Mutations in an antibody Fv against a PemK-like protein from Mucilaginibacter

A lysine stands out at the site studied here, because most of the charged residues around it are acidic. The site belongs to a PemK-like protein from Mucilaginibacter, and the binder is an antibody Fv made of a heavy chain (H:) and a light chain (L:). The structures and the binding outcomes below were all computed from models of the complex; none was measured.

Target sequence: MNIRQRDIIEIAFYTGKKPEAHPAIVVSTDAIYEIEGFFCAILLSTKNIFPEFTYEVKPEMINSPRNQRTGYAVCHMVQQFYPEDVITRTGASLKTETFLKVIAKVQAVVFGIGE
Starting design, heavy then light chain: VH: EVQLQQSGPELVKPGASVKMSCKASGYSSRSDFMHWVKQKPGQGLEWIGYIRIYSGSTKYNEKFKGKATLTSDKSSSTAYMELSSLTSEDSAVYYCARDRLFGYWGQGTLVTVSA VL: DIVMTQSPATLSVTPGDRVSLSCRASQSDIYIMHWYRQKSHESPRLLIKYYKFLESGIPSRFSGSGSGSDFTLSINSVEPEDVGVYYCQNSYGFTYTFGSGTKLEIK

Modelled complex:
Amino acid sequence: MNIRQRDIIEIAFYTGKKPEAHPAIVVSTDAIYEIEGFFCAILLSTKNIFPEFTYEVKPEMINSPRNQRTGYAVCHMVQQFYPEDVITRTGASLKTETFLKVIAKVQAVVFGIGE
Amino acid sequence: EVQLQQSGPELVKPGASVKMSCKASGYSSRSDFMHWVKQKPGQGLEWIGYIRIYSGSTKYNEKFKGKATLTSDKSSSTAYMELSSLTSEDSAVYYCARDRLFGYWGQGTLVTVSA
Amino acid sequence: DIVMTQSPATLSVTPGDRVSLSCRASQSDIYIMHWYRQKSHESPRLLIKYYKFLESGIPSRFSGSGSGSDFTLSINSVEPEDVGVYYCQNSYGFTYTFGSGTKLEIK
């Protein structure tokens, strides 16, 4: 039921005029969700257009992975979503140790911390 | 699961005002938008506006500005709608609906305006 | 404001039929639209969000599609519990406009 930190979900995301279902990693805390009714996430893309800003996510880094493809956490693009934007709850989540490394990448590329 | 309980039917005279309520109960992971919708007998649905329950922020359909006033009590998770200067055109069922995409609906409040 | 025009106004079908309900937006390429069903003496229920995504708990016989200004809700095998009035709704800009509705009945 609840959107939880580290969950991998599919959200309605616009790459053009039409929305498409797109994988994303929930990065916000549960407290934000419970108080404000939204969450923050970054995309999990199969394309690595800006390698300096991504973190590689392999299937072994995921609890209950849906497929065996390597993805890229797009760490420079933290975005707000509402729960109604969720198309699919995959049941997958990022393993805690990987999640911490993804957050460290977000800190480095967005805030310049921990370089 | 969220449940929305609306206040009971109202029989009122032209020129009067009426205030109705919509109380949310149960666990919800949905956003705090509460919409109000008008449905005249045998007719379609007409959006009146919404309120964000926790902030009190509102948005109105232009047609209902000056007619409807939306308020909320965040401590009780209750939204209110007041209709002013009632005429026979205001006789309808009024629904509340919770979350940004109207995922949960109340049972409706019948308002009858009669001389 | 965006006007949502639904057709037909009433559709009478036999259980098992495949049916399609039409909704046309007054502006092209506005895909922030949703579908609801209201059964007799009940509140409306969300069926499809963002023109094509099925809401959780809605049977898979329902589907949505669209392009440009033309949108369709389809039921691939109508069941008796599917009777009711179907509304499309545009939610562009956090402004909400319902279509006039299509009444689905069993012959």

Numbering is sequential along each chain. Binder residues carry the prefix H: or L:, and residues without a prefix belong to the target. The lysine is K17, with K18 beside it; the acidic residues include E20, E34, E36, E84 and D85. In the starting model the light chain covered A12, K17 to A21 and I87, while the heavy chain lay over Y82 to D85 and reached Y33. Each design below was compared with the best design so far.

1. It was H:Y27->E/L:Y51->H whose consequences were examined first: predicted binding worsened greatly, and the starting design was kept. H:Y27, in CDR-H1, had hydrogen-bonded to N2, and L:Y51, in CDR-L2, had rested against P19. The variant's model gave no dependable interface. Histidine offers a smaller, more polar ring to a proline, which may have contributed, but the two mutations were not separated.

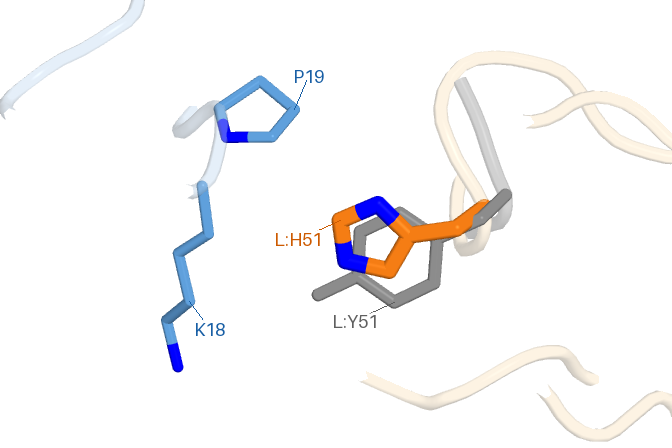
Close-up of L:Y51->H near target residues K18 and P19, with the old side chain in gray, the new one in orange and the target in blue. Dashes in these pictures mark polar contacts in a single prediction; a bond that most other predictions lack is treated as absent in the text.

2. With H:L101->R/L:K49->R introduced, the predicted verdict was a large impairment, and the starting design stayed in place. H:L101, in CDR-H3, had lain against E84. L:K49, a framework residue, had used its side chain to hydrogen-bond to the backbone of E84 and V86. No reliable placement was obtained for the variant. Both new side chains are positive and close to acidic residues, so charge does not explain the result; the contacts leave it open.

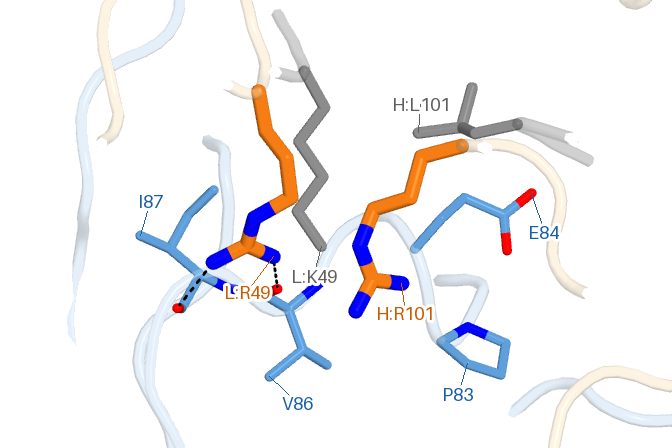
Close-up of L:K49->R and H:L101->R near target residues P83, E84, V86 and I87.

3. Assuming the binder acquired L:Y31->I, the complex was predicted to be far less stable, and the mutation was not carried forward. L:Y31, in CDR-L1, had spread over K17, K18 and P19. The new model did not settle on a trustworthy interface. This was a single mutation, so the predicted loss belongs to it. Isoleucine is smaller and has no aromatic ring, and it probably could not cover the same lysine and proline surface.

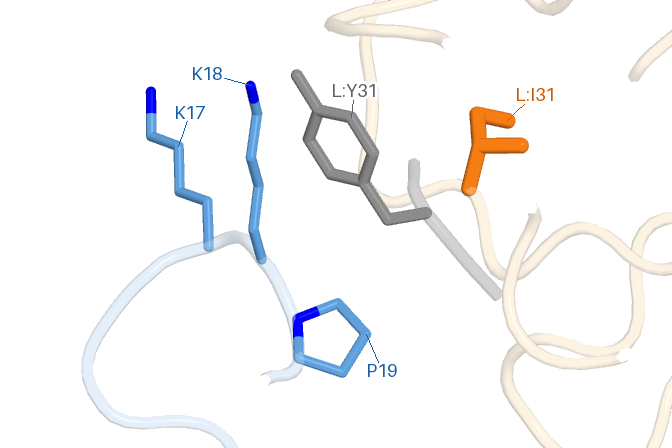
Close-up of L:Y31->I, with the variant laid onto the earlier design's pose, near target residues K17, K18 and P19.

4. Binding to the target was examined for the H:R52->K/L:Y51->N variant, and the predicted result was a large loss relative to the best design so far, which was still the starting design. H:R52, in CDR-H2, had only grazed E36 and Y82, whereas L:Y51 had rested against P19. The variant had no dependable pose. Asparagine is small and polar, so lost contact with P19 is a plausible cause, though the pair was tested together.

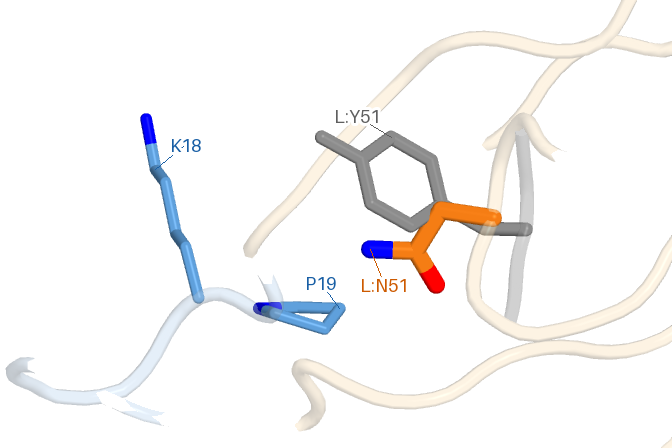
Close-up of L:Y51->N near target residues K18 and P19.

5. Regarding the target, the L:I32->Y variant was predicted to be a worse binder than the best design so far, and it was set aside. L:I32, in CDR-L1, had made only marginal contact with Y14. The model of the variant was not reliable enough to show where the new tyrosine went. Its greater bulk may have been hard to fit, but no contact confirms this.

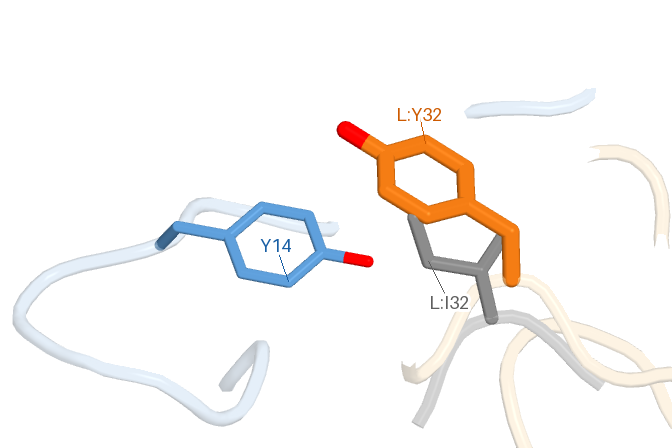
Close-up of L:I32->Y near target residue Y14.

6. The H:S29->Y/H:D99->S change was predicted to help binding, and both mutations were carried forward. H:S29, in CDR-H1, had hydrogen-bonded to the backbone of M1 and touched Y33; H:Y29 instead lay against E34, E36 and G37. In CDR-H3, H:D99 had placed a negative charge close to E84, while H:S99 hydrogen-bonded to it. Nearby, H:R30 and H:S31 formed backbone-to-backbone hydrogen bonds with I35 and E36. Removing the like charge probably helped, but the credit cannot be divided.

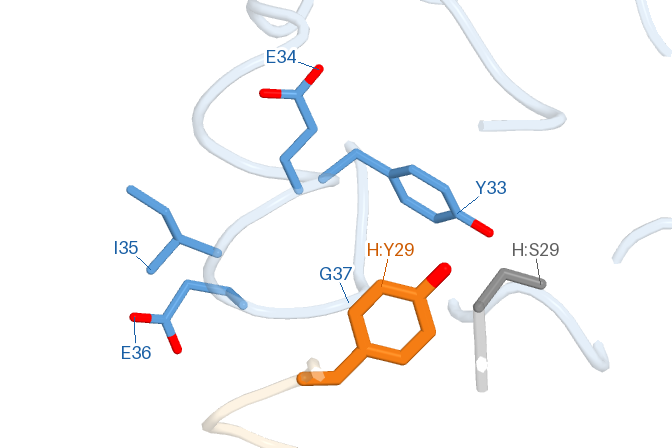
Close-up of H:S29->Y, with the old binder laid onto the new pose, near target residues Y33, E34, I35, E36 and G37.

7. It was L:K52->V whose consequences were examined next: predicted binding worsened greatly, and the best design so far was unchanged. L:K52, in CDR-L2, had formed a salt bridge with E20 and hydrogen-bonded to the backbone of P19. The variant yielded no dependable interface. Valine has no charge and cannot form either interaction, which is the likely reason for the predicted loss.

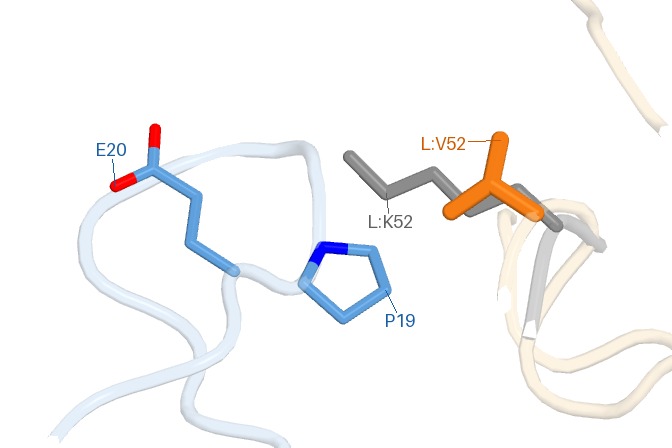
Close-up of L:K52->V near target residues P19 and E20.

8. With H:R52->Q/L:F53->I introduced, the predicted verdict was a large impairment, and neither mutation was kept. H:R52 had made only slight contact with Y82. L:F53, in CDR-L2, had lain against E20, A21 and I87. The variant's pose could not be trusted. Isoleucine is smaller than phenylalanine and lacks its ring, so lost contact there may be the cause, but this pair alone could not settle it.

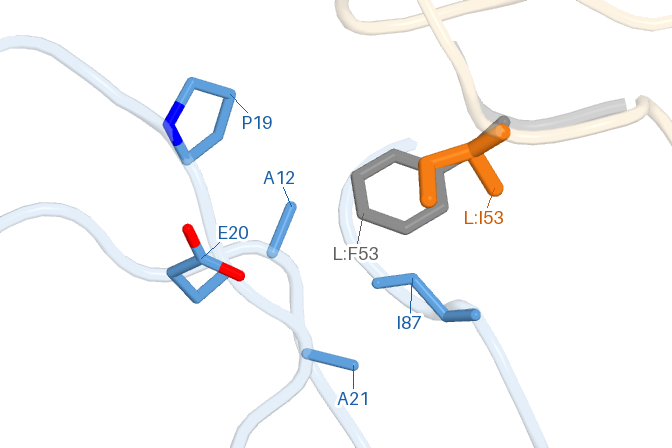
Close-up of L:F53->I, from the design that also carried H:R52->Q, near target residues A12, P19, E20, A21 and I87.

9. Assuming the binder acquired L:K49->D/L:Y50->R, the complex was predicted to be far less stable, and the best design so far remained in place. L:K49 had hydrogen-bonded to the backbone of E84 and V86; L:Y50, in CDR-L2, had rested on A12 and hydrogen-bonded to D85. No reliable pose emerged. Aspartate would bring a negative charge toward E84, a likely source of repulsion, although the effect of L:Y50->R was not isolated.

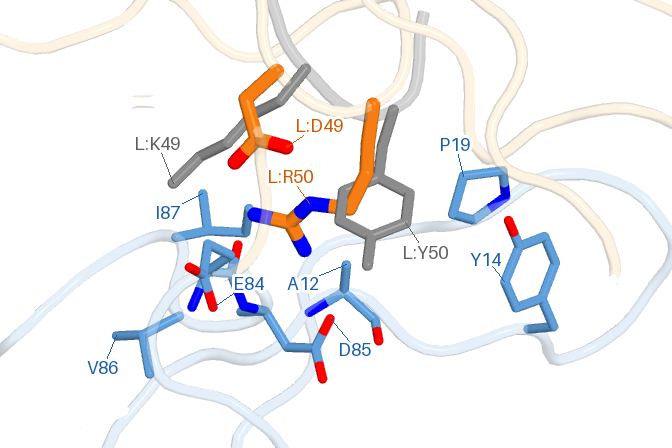
Close-up of L:Y50->R and L:K49->D, with the variant laid onto the earlier design's pose, near target residues including A12, P19, E84, D85 and V86.

10. Binding to the target was examined for the H:Y29->F/L:Y31->L variant, and the predicted result was a loss relative to the best design so far, which was retained. H:F29 touched Y33 and G37 but no longer E34 or E36. L:L31 left K17, K18 and P19 and made only slight contact with Y14. L:D29, in CDR-L1, also lost its salt bridge with K17. New contacts from L:Y50 and L:K52 did not make up the difference. The smaller leucine probably covered the lysines poorly, but the two mutations came together.

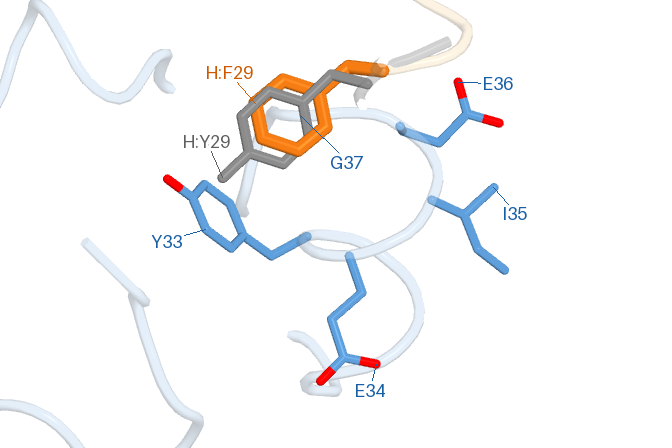
Close-up of H:Y29->F near target residues Y33, E34, I35, E36 and G37.

11. Regarding the target, the L:F53->I variant was predicted to be a far worse binder than the best design so far, and it was rejected. Here the mutation stood alone, without H:R52->Q. The contacts of L:F53 with E20, A21 and I87 were again replaced by a model with no dependable interface. The smaller, ring-free side chain is therefore enough for a large predicted loss, probably because it fills less of this space.

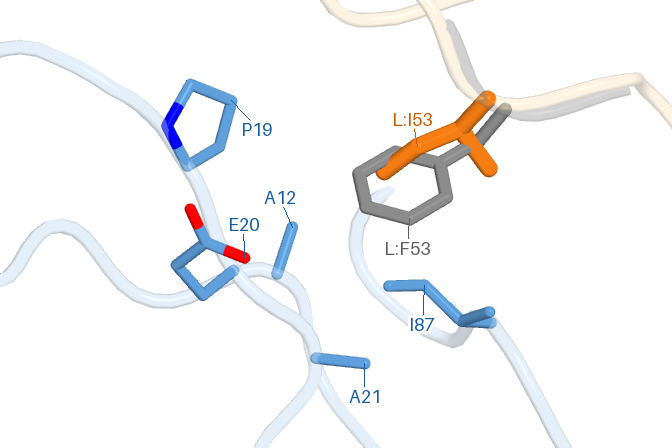
Close-up of L:F53->I, as a single mutation, near target residues A12, P19, E20, A21 and I87.

12. The H:R100->K change was predicted to help binding, and it was carried forward. This CDR-H3 residue kept all its contacts: it touched Y82, formed a backbone hydrogen bond to E84 and held a salt bridge with D85. Around it, H:L101 gained a backbone hydrogen bond to E84, and the hydrogen bond of H:S31 moved from the backbone of E36 to its side chain. Lysine preserves the positive charge, but the contacts do not clearly explain why it was favored over arginine.

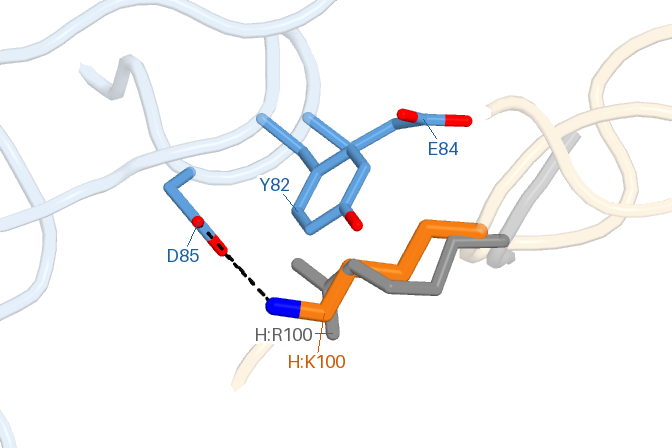
Close-up of H:R100->K near target residues Y82, E84 and D85.

13. It was H:K100->R/L:Y31->Q whose consequences were examined here: predicted binding worsened greatly, and H:K100 and L:Y31 were both retained. H:R100 made the same contacts as H:K100. L:Q31, by contrast, lost K17, K18 and P19 and only brushed Y14, which L:I30 now also touched. Glutamine has no aromatic ring to cover the lysines, which probably accounts for part of the predicted loss; the reversion to arginine may account for some too.

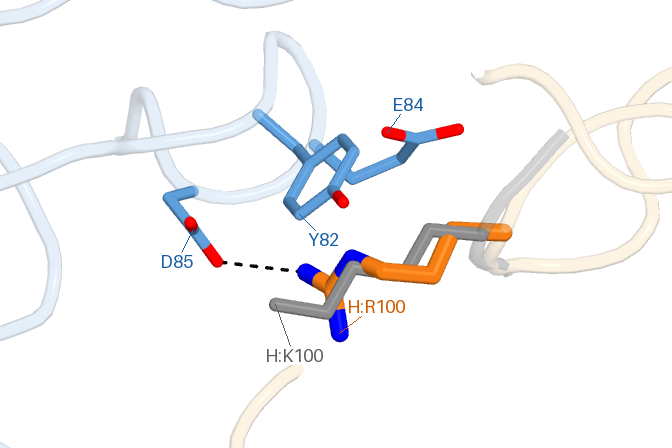
Close-up of H:K100->R near target residues Y82, E84 and D85.

14. With H:D32->N/L:Y50->K introduced, the predicted verdict was a large impairment, and the best design so far stood. H:D32, in CDR-H1, had made only marginal contact with E36. L:Y50 had lain against A12 and P19 and hydrogen-bonded to D85. The variant gave no trustworthy pose. A lysine could suit D85 by charge, so the likelier problem is the lost aromatic surface against A12 and P19, though the pair was not separated.

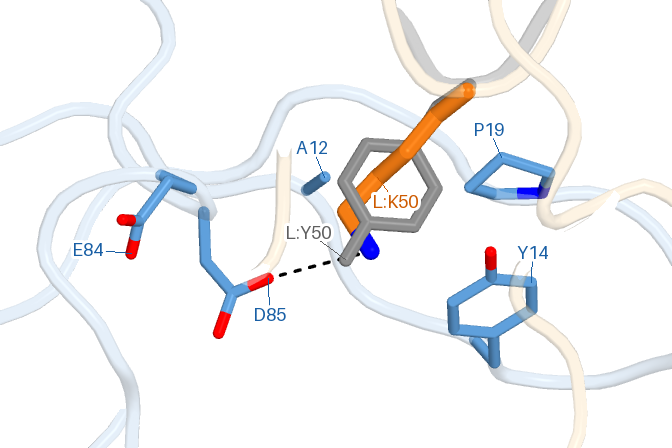
Close-up of L:Y50->K near target residues A12, Y14, P19, E84 and D85.

15. Assuming the binder acquired H:S55->Y, the complex was predicted to be more stable, and the mutation was carried forward. H:S55, in CDR-H2, had no lasting contact with the target. H:Y55 both lay against E36 and hydrogen-bonded to it, while H:R30 lost a salt bridge with the same residue. The larger side chain, with its polar hydroxyl, probably gained more than that lost salt bridge cost.

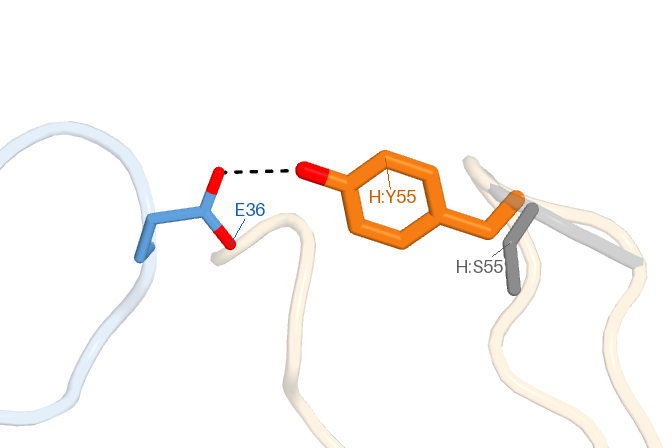
Close-up of H:S55->Y near target residue E36.

16. Binding to the target was examined for the H:G103->Q/L:I32->V variant, and the predicted result was approximate parity with the best design so far, which was kept. H:Q103, in CDR-H3, lay against E84, where glycine had hardly reached. L:V32 made only slight contact with Y14, where isoleucine had rested firmly. A gain on one side may have offset a loss on the other, since valine is the smaller residue.

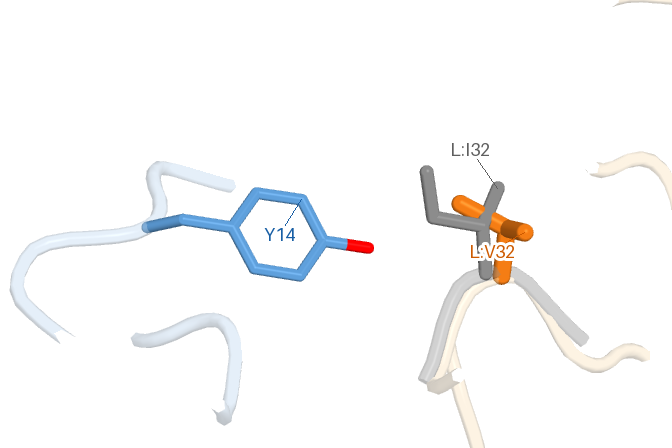
Close-up of L:I32->V near target residue Y14.

17. Regarding the target, the H:Y29->F/H:S31->K variant was predicted to be a far worse binder than the best design so far, and neither mutation was kept. H:F29 still touched E34, E36 and G37. H:K31 kept its backbone hydrogen bond with E36 and its contact with F38, but lost the other hydrogen bond to E36, and H:Y55 no longer rested on E36. A lysine beside a glutamate should be favorable by charge, so these contacts explain the size of the predicted loss only in part.

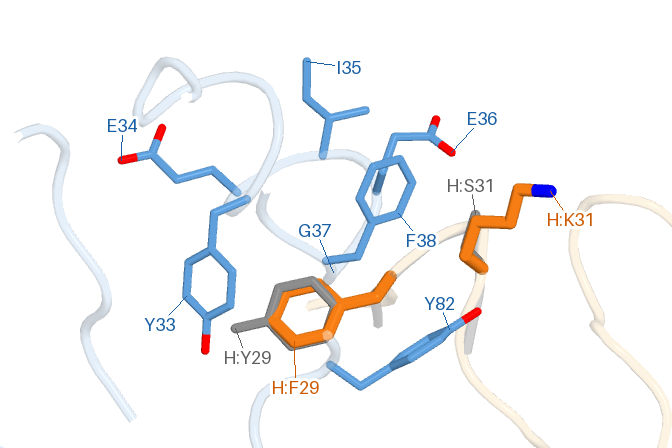
Close-up of H:Y29->F and H:S31->K near target residues including Y33, E34, E36, G37 and F38.

18. The H:S28->I/H:R52->K change was predicted to help binding, and both mutations were carried forward. H:I28, in CDR-H1, made no lasting contact with the target, as serine had not. H:K52 kept the hydrogen bond to Y82 that arginine had made. The one new contact was a hydrogen bond from H:Y27 to the backbone of I35. The contacts do not show which mutation mattered.

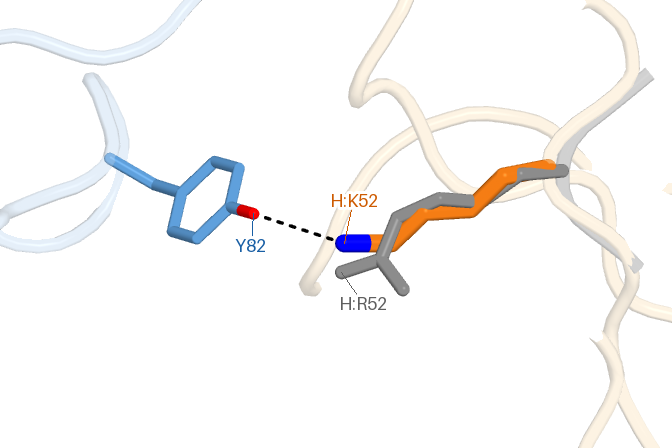
Close-up of H:R52->K near target residue Y82.

This last variant was the best design overall, and it was predicted to bind far better than the starting design. It carries H:S28->I, H:S29->Y, H:R52->K, H:S55->Y, H:D99->S and H:R100->K; its light chain is unchanged.

Final design, heavy then light chain: VH: EVQLQQSGPELVKPGASVKMSCKASGYIYRSDFMHWVKQKPGQGLEWIGYIKIYYGSTKYNEKFKGKATLTSDKSSSTAYMELSSLTSEDSAVYYCARSKLFGYWGQGTLVTVSA VL: DIVMTQSPATLSVTPGDRVSLSCRASQSDIYIMHWYRQKSHESPRLLIKYYKFLESGIPSRFSGSGSGSDFTLSINSVEPEDVGVYYCQNSYGFTYTFGSGTKLEIK

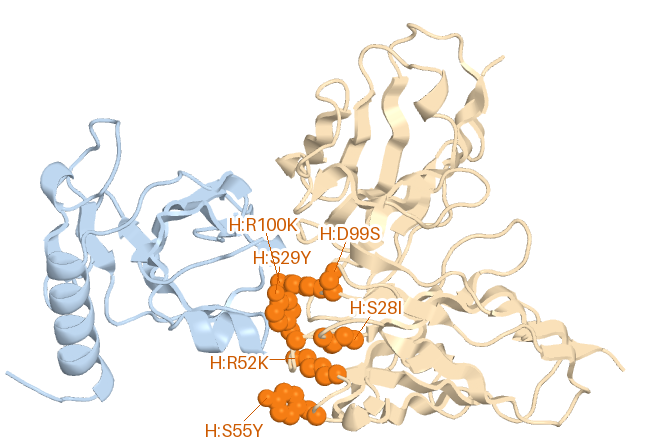
The whole final complex, with the target in pale blue, the binder in pale orange and the side chains that differ from the start as orange spheres.

What this target wants from a binder, according to the predictions, is an aromatic and positively charged light chain beside a heavy chain suited to acidic residues. On the light chain, position 31 favors tyrosine over K17, K18 and P19: isoleucine alone was costly, and leucine and glutamine fared badly in pairs. Position 53 favors phenylalanine against E20, A21 and I87, and position 52 favors a positive lysine near E20. Tyrosines at 50 and 51 and lysine at 49 also appear valuable, but they were changed only in pairs. At position 32, tyrosine was unfavorable, while valine was tolerated alongside another mutation.

On the heavy chain, position 55 favors tyrosine against E36, and position 100 favors lysine, which holds D85. Tyrosine at 29 and serine at 99 arrived together, so their separate worth is unknown. Replacing H:Y29 with phenylalanine, or H:S31 with lysine, was tested only in losing pairs.

The predictions advise against negative charge facing E84 or D85, against losing the positive charge near E20, and against trading the light chain's aromatic residues for smaller or polar ones. Acidic side chains fit better near K17, where L:D29 forms its salt bridge. Matching charge is not sufficient, however: several added or exchanged positive residues were still predicted to weaken binding.